Side-chain swaps in a minibinder against a putative addiction module antidote protein

The target was a putative addiction module antidote protein from Pseudomonadota.

Target sequence: MNATKKYGVKSWDLANFLYSERLIQGYLAEALKASIEDNNPSLFIDALSTAARAYGMHNLAEATGLDRAGLYRALRSGSKPQFATIIKIAHALKVDLTSLAG

Starting binder sequence: SPEREMANLMYAYAILRAVQRRRPDVERIIVKELDGFDPTAPRSTLILEVETADGTYTYEADIRRDGESISVDLRELQ

This is the structural model for those sequences.
Amino acid sequence: MNATKKYGVKSWDLANFLYSERLIQGYLAEALKASIEDNNPSLFIDALSTAARAYGMHNLAEATGLDRAGLYRALRSGSKPQFATIIKIAHALKVDLTSLAG
Amino acid sequence: SPEREMANLMYAYAILRAVQRRRPDVERIIVKELDGFDPTAPRSTLILEVETADGTYTYEADIRRDGESISVDLRELQ
């Protein structure tokens, strides 16, 4: 008997867990704290990528003023985007960076 | 409900952190909800499909809740 053969009735992108702006903002706040604690900035970039898919890449490109190719490049796993780019994306996602000062 | 929203947030974050640690090249994570999934339970099992540039890898995720802490143990499936 293989219990792992019990397939779920749903499958979804992890981004689908983040179905509201408030969930996106909270997710990114937790990811930023963890990236600092772990000294692992790539974790925050990967979290931004998930949040960007939840928000919609087209919508985010419009909100940031970045072209879509540049946005995809900035959010690829292992990328090292400029801090200004990270700030533009976080601002468009309405992340309250002041609430992270604790 | 606010409790379900917090659970969604914490699951999404905990899953990403665990997968990224195991597979730093992760591009996208697809979650397969097993029958009877209850995000408020102290333990849950999910199947994850982890997409990378080099392929898609399947994991069983054993998720444990201990208060506000969530831990995720991954086992790669053949």
């Amino acid at each position: 008997m293989n219990a792992t053969k019990k397939y779920g009735v749903k499958s979804w992108d992890l981004a689908n867990f983040l179905y509201s702006e408030r969930l996106i903002q909270g997710y990114l706040a937790e990811a930023l704290k963890a990236s600092i604690e772990d000294n692992n900035p790539s974790l925050f970039i990967d979290a931004l990528s998930t949040a960007a898919r939840a928000y919609g890449m087209h919508n985010l490109a419009e909100a940031t003023g970045l072209d879509r190719a540049g946005l995809y490049r900035a959010l690829r796993s292992g990328s090292k985007p400029q801090f200004a780019t990270i700030i533009k994306i976080a601002h468009a996602l309405k992340v309250d960076l002041t609430s992270l000062a604790g | 409900s606010p409790e379900r929203e917090m659970a969604n947030l914490m699951y999404a974050y905990a899953i990403l952190r665990a997968v990224q640690r195991r597979r730093p090249d992760v591009e996208r994570i697809i979650v397969k909800e097993l029958d009877g999934f209850d995000p408020t339970a102290p333990r849950s099992t999910l199947i994850l499909e982890v997409e990378t540039a080099d392929g898609t890898y399947t994991y069983e995720a054993d998720i444990r809740r201990d208060g506000e802490s969530i831990s995720v143990d991954l086992r790669e499936l053949q």

All structures and binding effects described here were computed, and none was measured.

Trial 1. Carrying P24T/V31Y, the binder was predicted to be greatly impaired in binding relative to the starting design. Binder Pro24, in a loop, had made a backbone hydrogen bond to target Ser77. Val31, in the binder's first strand, had paired backbone to backbone with target Trp12 while packing against Trp12 and Leu14. The variant could not be placed reliably on the target. Tyrosine may have been too bulky for the valine's site, but the two swaps were not separated. The starting design remained the current lead.

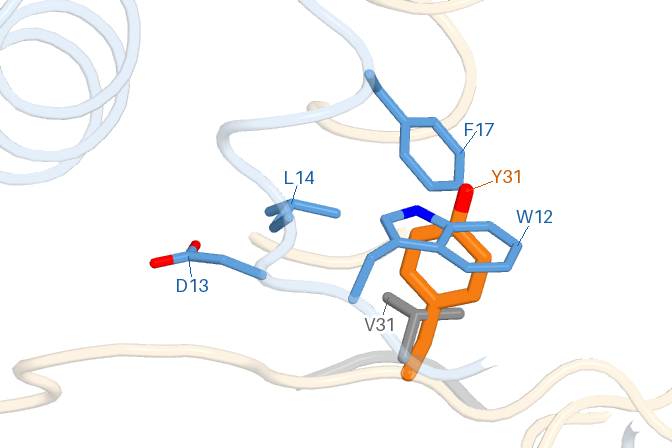
V31Y is overlaid on the earlier design's pose, with the old side chain gray, the new one orange and target Trp12, Asp13, Leu14 and Phe17 blue. Dashes in these pictures mark polar contacts in a single prediction; the text goes by what most predictions agree on, which may be fewer bonds.

Trial 2. For D25L/E33Q, the predicted binding verdict was unfavorable. Both swaps removed a negative charge from a binder loop. Asp25 had only grazed target Ser77, and binder Glu33 had shared a backbone hydrogen bond with target Lys10, which glutamine could in principle also make. These contacts did not explain the loss, and the variant gave no dependable bound structure to inspect.

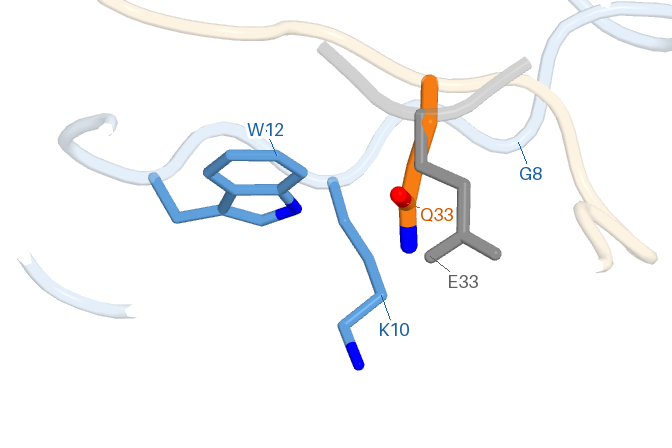
E33Q is shown beside target Gly8, Lys10 and Trp12.

Trial 3. Where R28A was made, the binder's predicted affinity fell sharply. Arg28, in the binder's first strand, had formed a salt bridge with target Asp13 and lain against both Asp13 and Arg53 of the target. Alanine has neither the charge nor the reach for these contacts, and the binding mode became uncertain. The ion pair probably helped to hold the strand in place.

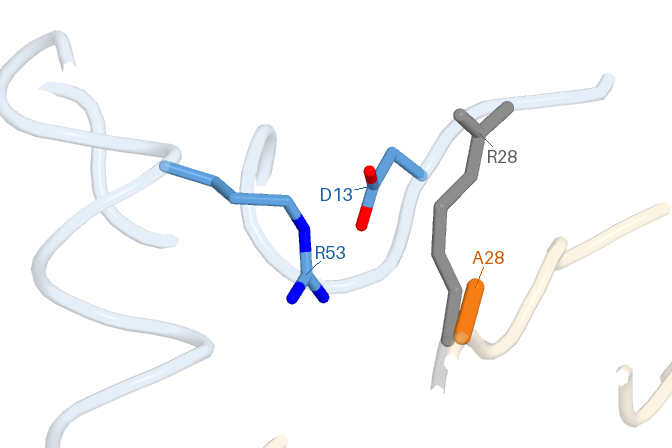
R28A is superimposed on the earlier design's pose, with target Asp13 and Arg53.

Trial 4. With A12F/L16I, the binder was modelled as binding far more weakly than the current lead. Both positions lay on the binder's first helix, where Ala12 had fitted against target Leu14, Phe17 and Tyr27, and binder Leu16 against target Leu43, Asp46 and Ala47. No convincing complex emerged. A phenyl ring may have overfilled the alanine's space, and isoleucine, which branches close to the backbone, may have packed less well than leucine. Neither swap could be blamed individually.

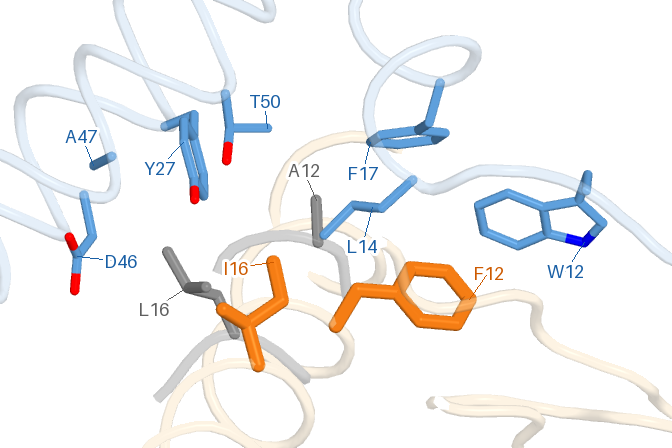
A12F/L16I is shown among target Trp12, Leu14, Phe17, Tyr27, Asp46, Ala47 and Thr50.

Trial 5. The computed verdict on R17T was unfavorable for binding. From the binder's first helix, Arg17 had made a salt bridge to target Asp38 and rested on target Leu43. Arginine suits such a site because it carries a positive charge at the end of a hydrocarbon stem. The short, neutral threonine presumably could not fill both roles, although its contacts could not be established.

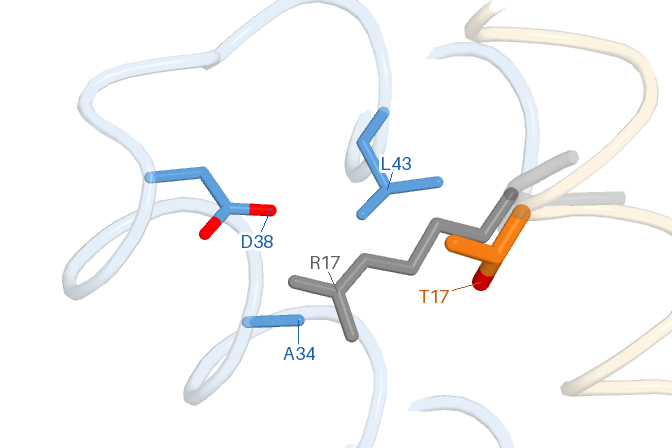
R17T is shown with target Ala34, Asp38 and Leu43.

Trial 6. Where L34T was made, predicted affinity was roughly preserved. Leu34, in a binder loop, had no persistent contact with the target at this stage, and threonine merely brushed target Gly8 and Val9. There was apparently little to lose or gain, and the swap was not kept.

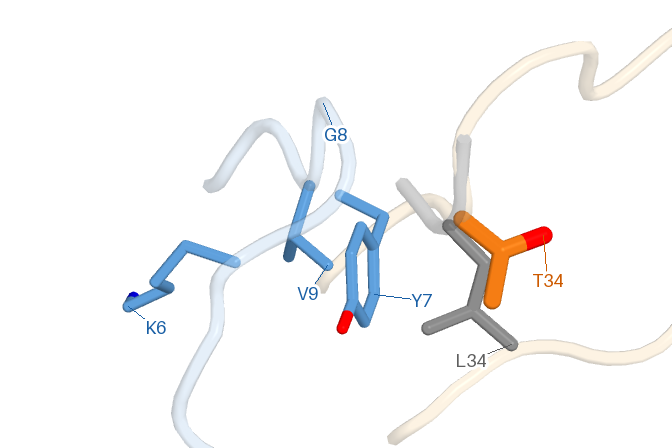
L34T appears alongside target Lys6, Tyr7, Gly8 and Val9.

Trial 7. Carrying N8S, the binder was improved in predicted binding over the current lead. Asn8, on the binder's first helix, had leaned on target Phe17, whereas serine formed a hydrogen bond to that residue's backbone. Binder Leu9 gained contact with target Leu23, binder Ala12 reached target Leu18, and binder Arg21 formed a salt bridge with target Asp38, although binder Val31 lost its packing against target Trp12. The compact hydroxyl side chain may have let the helix settle more snugly. This variant became the current lead.

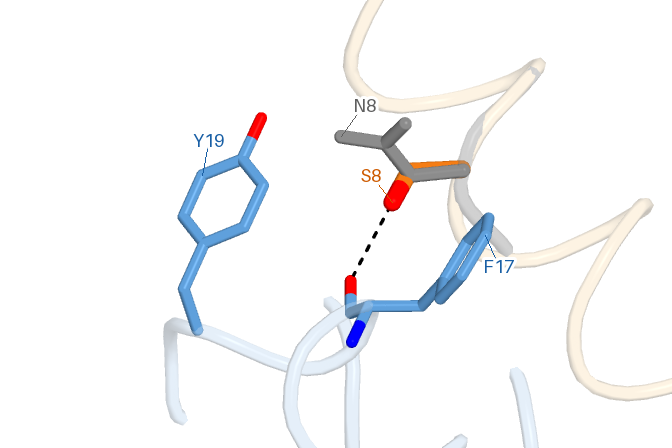
N8S is shown next to target Phe17 and Tyr19.

Trial 8. For E5R, the predicted binding verdict was strongly unfavorable. Glu5, near the start of the binder's first helix, had packed against target Tyr19 and Leu23. With arginine there, no trustworthy arrangement of the two chains was found. Reversing the charge near target Arg22 could have introduced repulsion, but the glutamate had shown no salt bridge, so this explanation remained tentative.

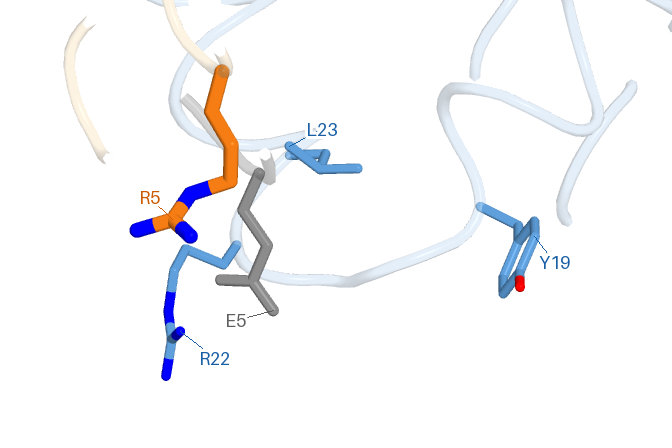
E5R is shown with target Tyr19, Arg22 and Leu23.

Trial 9. When R28A was made in the design containing Ser8, computed affinity dropped steeply. Binder Arg28 had still been paired with target Asp13, and its removal again left the complex poorly defined. The gain at binder position 8 evidently could not compensate, which strengthened the case for this salt bridge as an anchor.

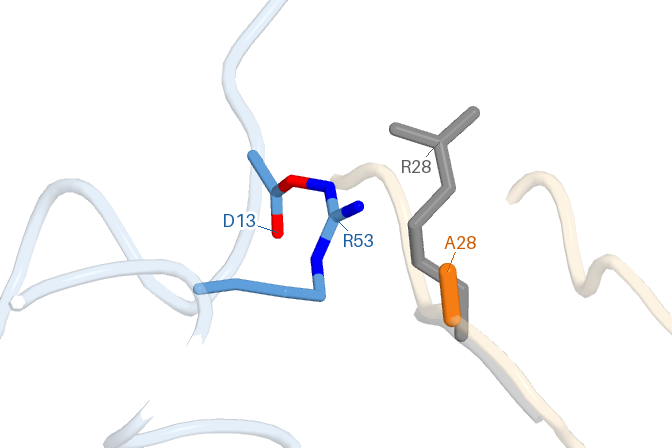
R28A is shown beside target Asp13 and Arg53.

Trial 10. Bearing S8A, the binder was impaired in predicted binding relative to the current lead. Removing the hydroxyl abolished the hydrogen bond to the backbone of target Phe17, and alanine made no lasting contact in its place. Elsewhere, binder Leu34 gained packing against target Trp12 and Phe17, while binder Glu33 lost packing against target Lys10. Since both asparagine and alanine fared worse than serine, its advantage probably came from the hydrogen bond more than from small size alone.

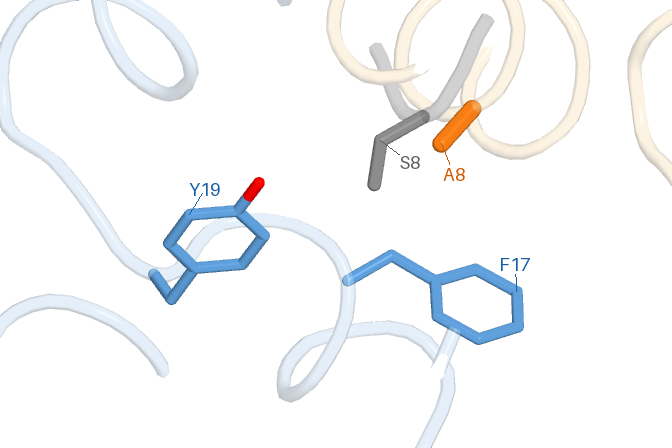
S8A appears with target Phe17 and Tyr19.

Trial 11. The modelled binding verdict on L16F was strongly favorable. Phenylalanine kept the leucine's contacts with target Leu43, Asp46 and Ala47 and also reached target Tyr27. The larger, aromatic side chain probably filled this mostly nonpolar site between target helices more completely. New hydrogen bonds joined binder Tyr13 to the backbone of target Glu30, and the backbone of binder Glu27 to target Arg53, while binder Gln20 gained packing against target Asp46. In exchange, binder Leu9, Ala12 and Tyr13 lost contact with target Leu23, Leu18 and Ala34, respectively. The current lead now carried N8S/L16F.

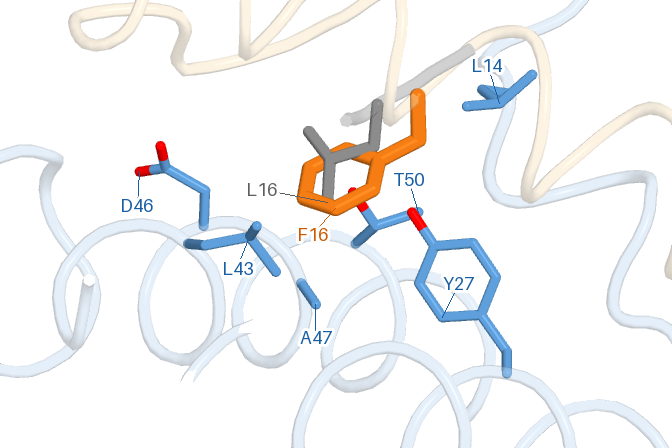
L16F is shown among target Leu14, Tyr27, Leu43, Asp46, Ala47 and Thr50.

Trial 12. Where L9M was made, expected affinity stayed about the same. Leu9, on the binder's first helix, had covered target Gly26 and Tyr27. The longer, more flexible methionine kept these partners and extended to target Leu18 and Leu23, and binder Val26 regained a backbone hydrogen bond to target Ser77. The wider contact brought no clear benefit, perhaps because ordering a flexible side chain has a cost. The current lead was unchanged.

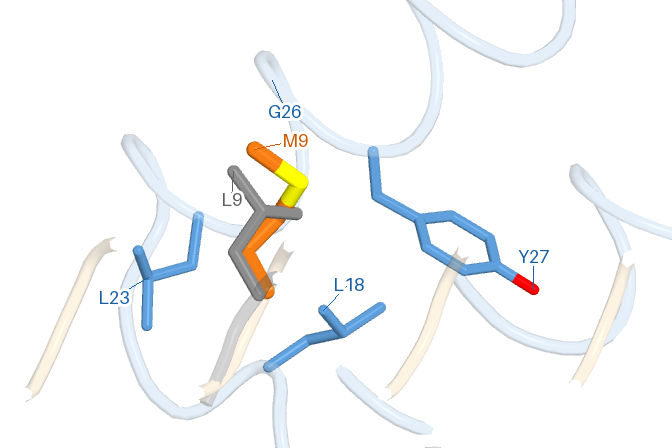
L9M is shown against target Leu18, Leu23, Gly26 and Tyr27.

Trial 13. Carrying Y13H/P24H, the binder was predicted to bind much less well than the current lead. On the binder's first helix, His13 retained the tyrosine's packing against target Tyr27 and Glu30, but lost target Ala31 and the hydrogen bond to the Glu30 backbone. In the binder loop, His24 only skimmed target Ser77, where proline had made a backbone hydrogen bond. Binder Ser8 also lost its bond to target Phe17, and binder Ala12 its contact with target Tyr27. New contacts, including a salt bridge from binder Arg17 to target Glu37, did not compensate. The helix may have shifted, but either swap could have contributed.

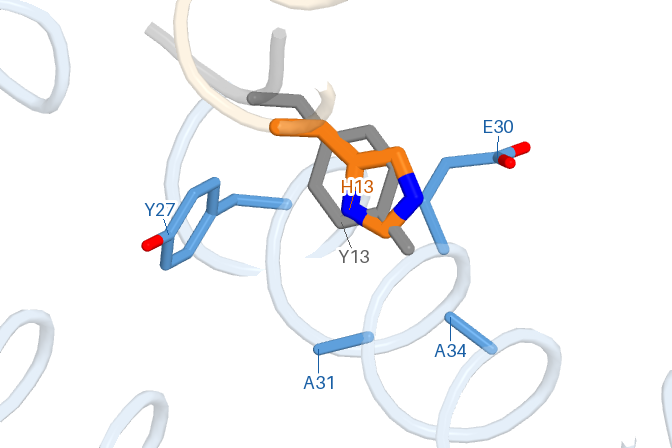
Y13H is shown with target Tyr27, Glu30, Ala31 and Ala34.

Trial 14. For R17L, the computed binding verdict was highly unfavorable. Leucine gave up the salt bridge to target Asp38 and, although hydrophobic, scarcely reached target Leu43. Binder Arg21 paired with target Asp38 instead, without rescuing the design. Together with the threonine result, this suggested that binder position 17 needed arginine's length and positive charge.

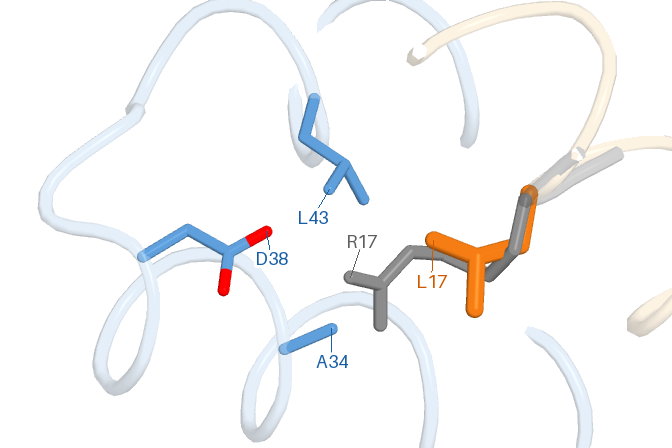
R17L appears beside target Ala34, Asp38 and Leu43.

Trial 15. Where F16L/E27A was made, predicted affinity fell a long way. Binder Leu16 still met target Leu43, Asp46 and Ala47 but no longer Tyr27, and binder Tyr13 lost its hydrogen bond to target Glu30. On the binder's first strand, Glu27 had made a backbone hydrogen bond to target Arg53 and a salt bridge to target Arg76, whereas alanine made only glancing contact with target Arg53 and Ser77. Undoing L16F plausibly explained much of the loss, and the share due to E27A remained unknown.

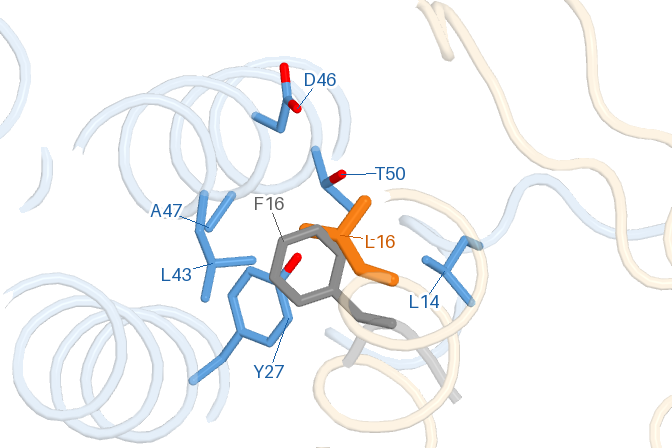
F16L is shown among target Leu14, Tyr27, Leu43, Asp46, Ala47 and Thr50.

Trial 16. With Q20M, the binder was severely impaired in modelled binding compared with the current lead. Gln20, late in the binder's first helix, had packed against target Leu43 and Asp46 and hydrogen-bonded to the latter. Methionine is similar in size, but its side chain cannot donate a hydrogen bond to a carboxylate. The variant had no reliable bound position, and the loss of a polar partner for target Asp46 was a likely cause.

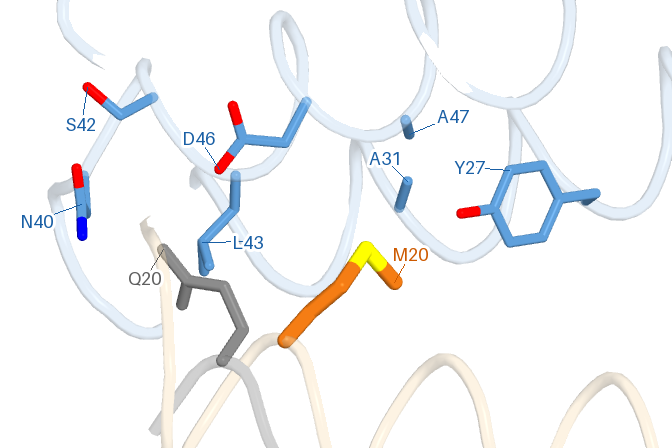
Q20M is shown with nearby target residues, including Asn40, Ser42, Leu43 and Asp46.

Trial 17. For L9M/Q20H, the predicted binding verdict was favorable. Binder Met9 again added target Leu18 and Leu23 to its contacts with Gly26 and Tyr27. Binder His20 preserved the glutamine's packing against target Leu43 and Asp46 and its hydrogen bond to Asp46. A close approach of like charges, between binder Arg28 and target Arg53, also disappeared. Because L9M alone had been neutral, the gain seemed to depend on histidine, by itself or together with methionine. Its rigid ring may have presented the hydrogen bond more favorably, though the unchanged contacts at that position could not confirm this. Both swaps were kept.

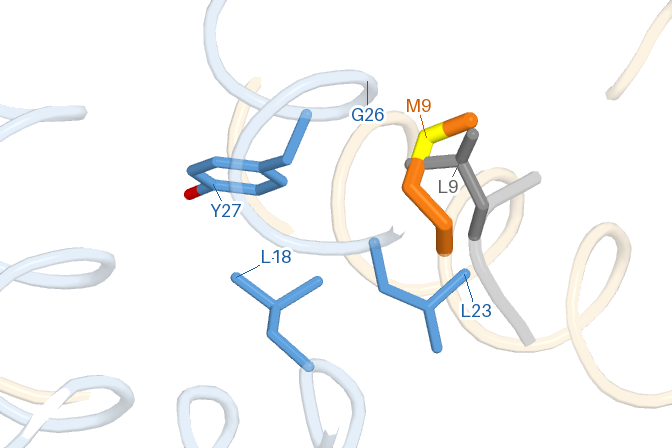
L9M appears with target Leu18, Leu23, Gly26 and Tyr27.

The best design overall carried N8S/L9M/L16F/Q20H. It was predicted to bind far better than the starting design, and its interface was modelled with confidence.

Final binder sequence: SPEREMASMMYAYAIFRAVHRRRPDVERIIVKELDGFDPTAPRSTLILEVETADGTYTYEADIRRDGESISVDLRELQ

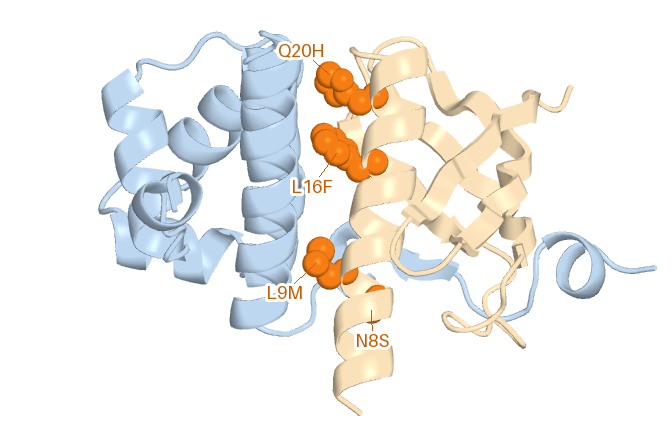
The whole final complex is shown with the target pale blue, the binder pale orange and the side chains of N8S/L9M/L16F/Q20H as orange spheres.

For this target, the predictions favored a binder helix with a nonpolar center flanked by polar contacts. Binder position 16 did best with phenylalanine, spanning target Tyr27, Leu43, Asp46 and Ala47. Position 8 favored serine, bonded to the backbone of target Phe17, and position 17 favored arginine, reaching target Asp38. Position 20 called for a hydrogen-bonding partner for target Asp46, with histidine doing best in the company of binder Met9. Position 9 itself accepted either leucine or methionine. The binder's small Ala12 and aromatic Tyr13 appeared worth keeping, although each was changed only as part of a pair.

Beside the helix, the favored designs paired the backbones of binder Ile29 and Val31 with target Leu14 and Trp12, and kept binder Arg28 opposite target Asp13. The predictions argued against removing the binder's arginine at 17 or 28, introducing one at 5, or putting a nonpolar side chain at 8 or 20.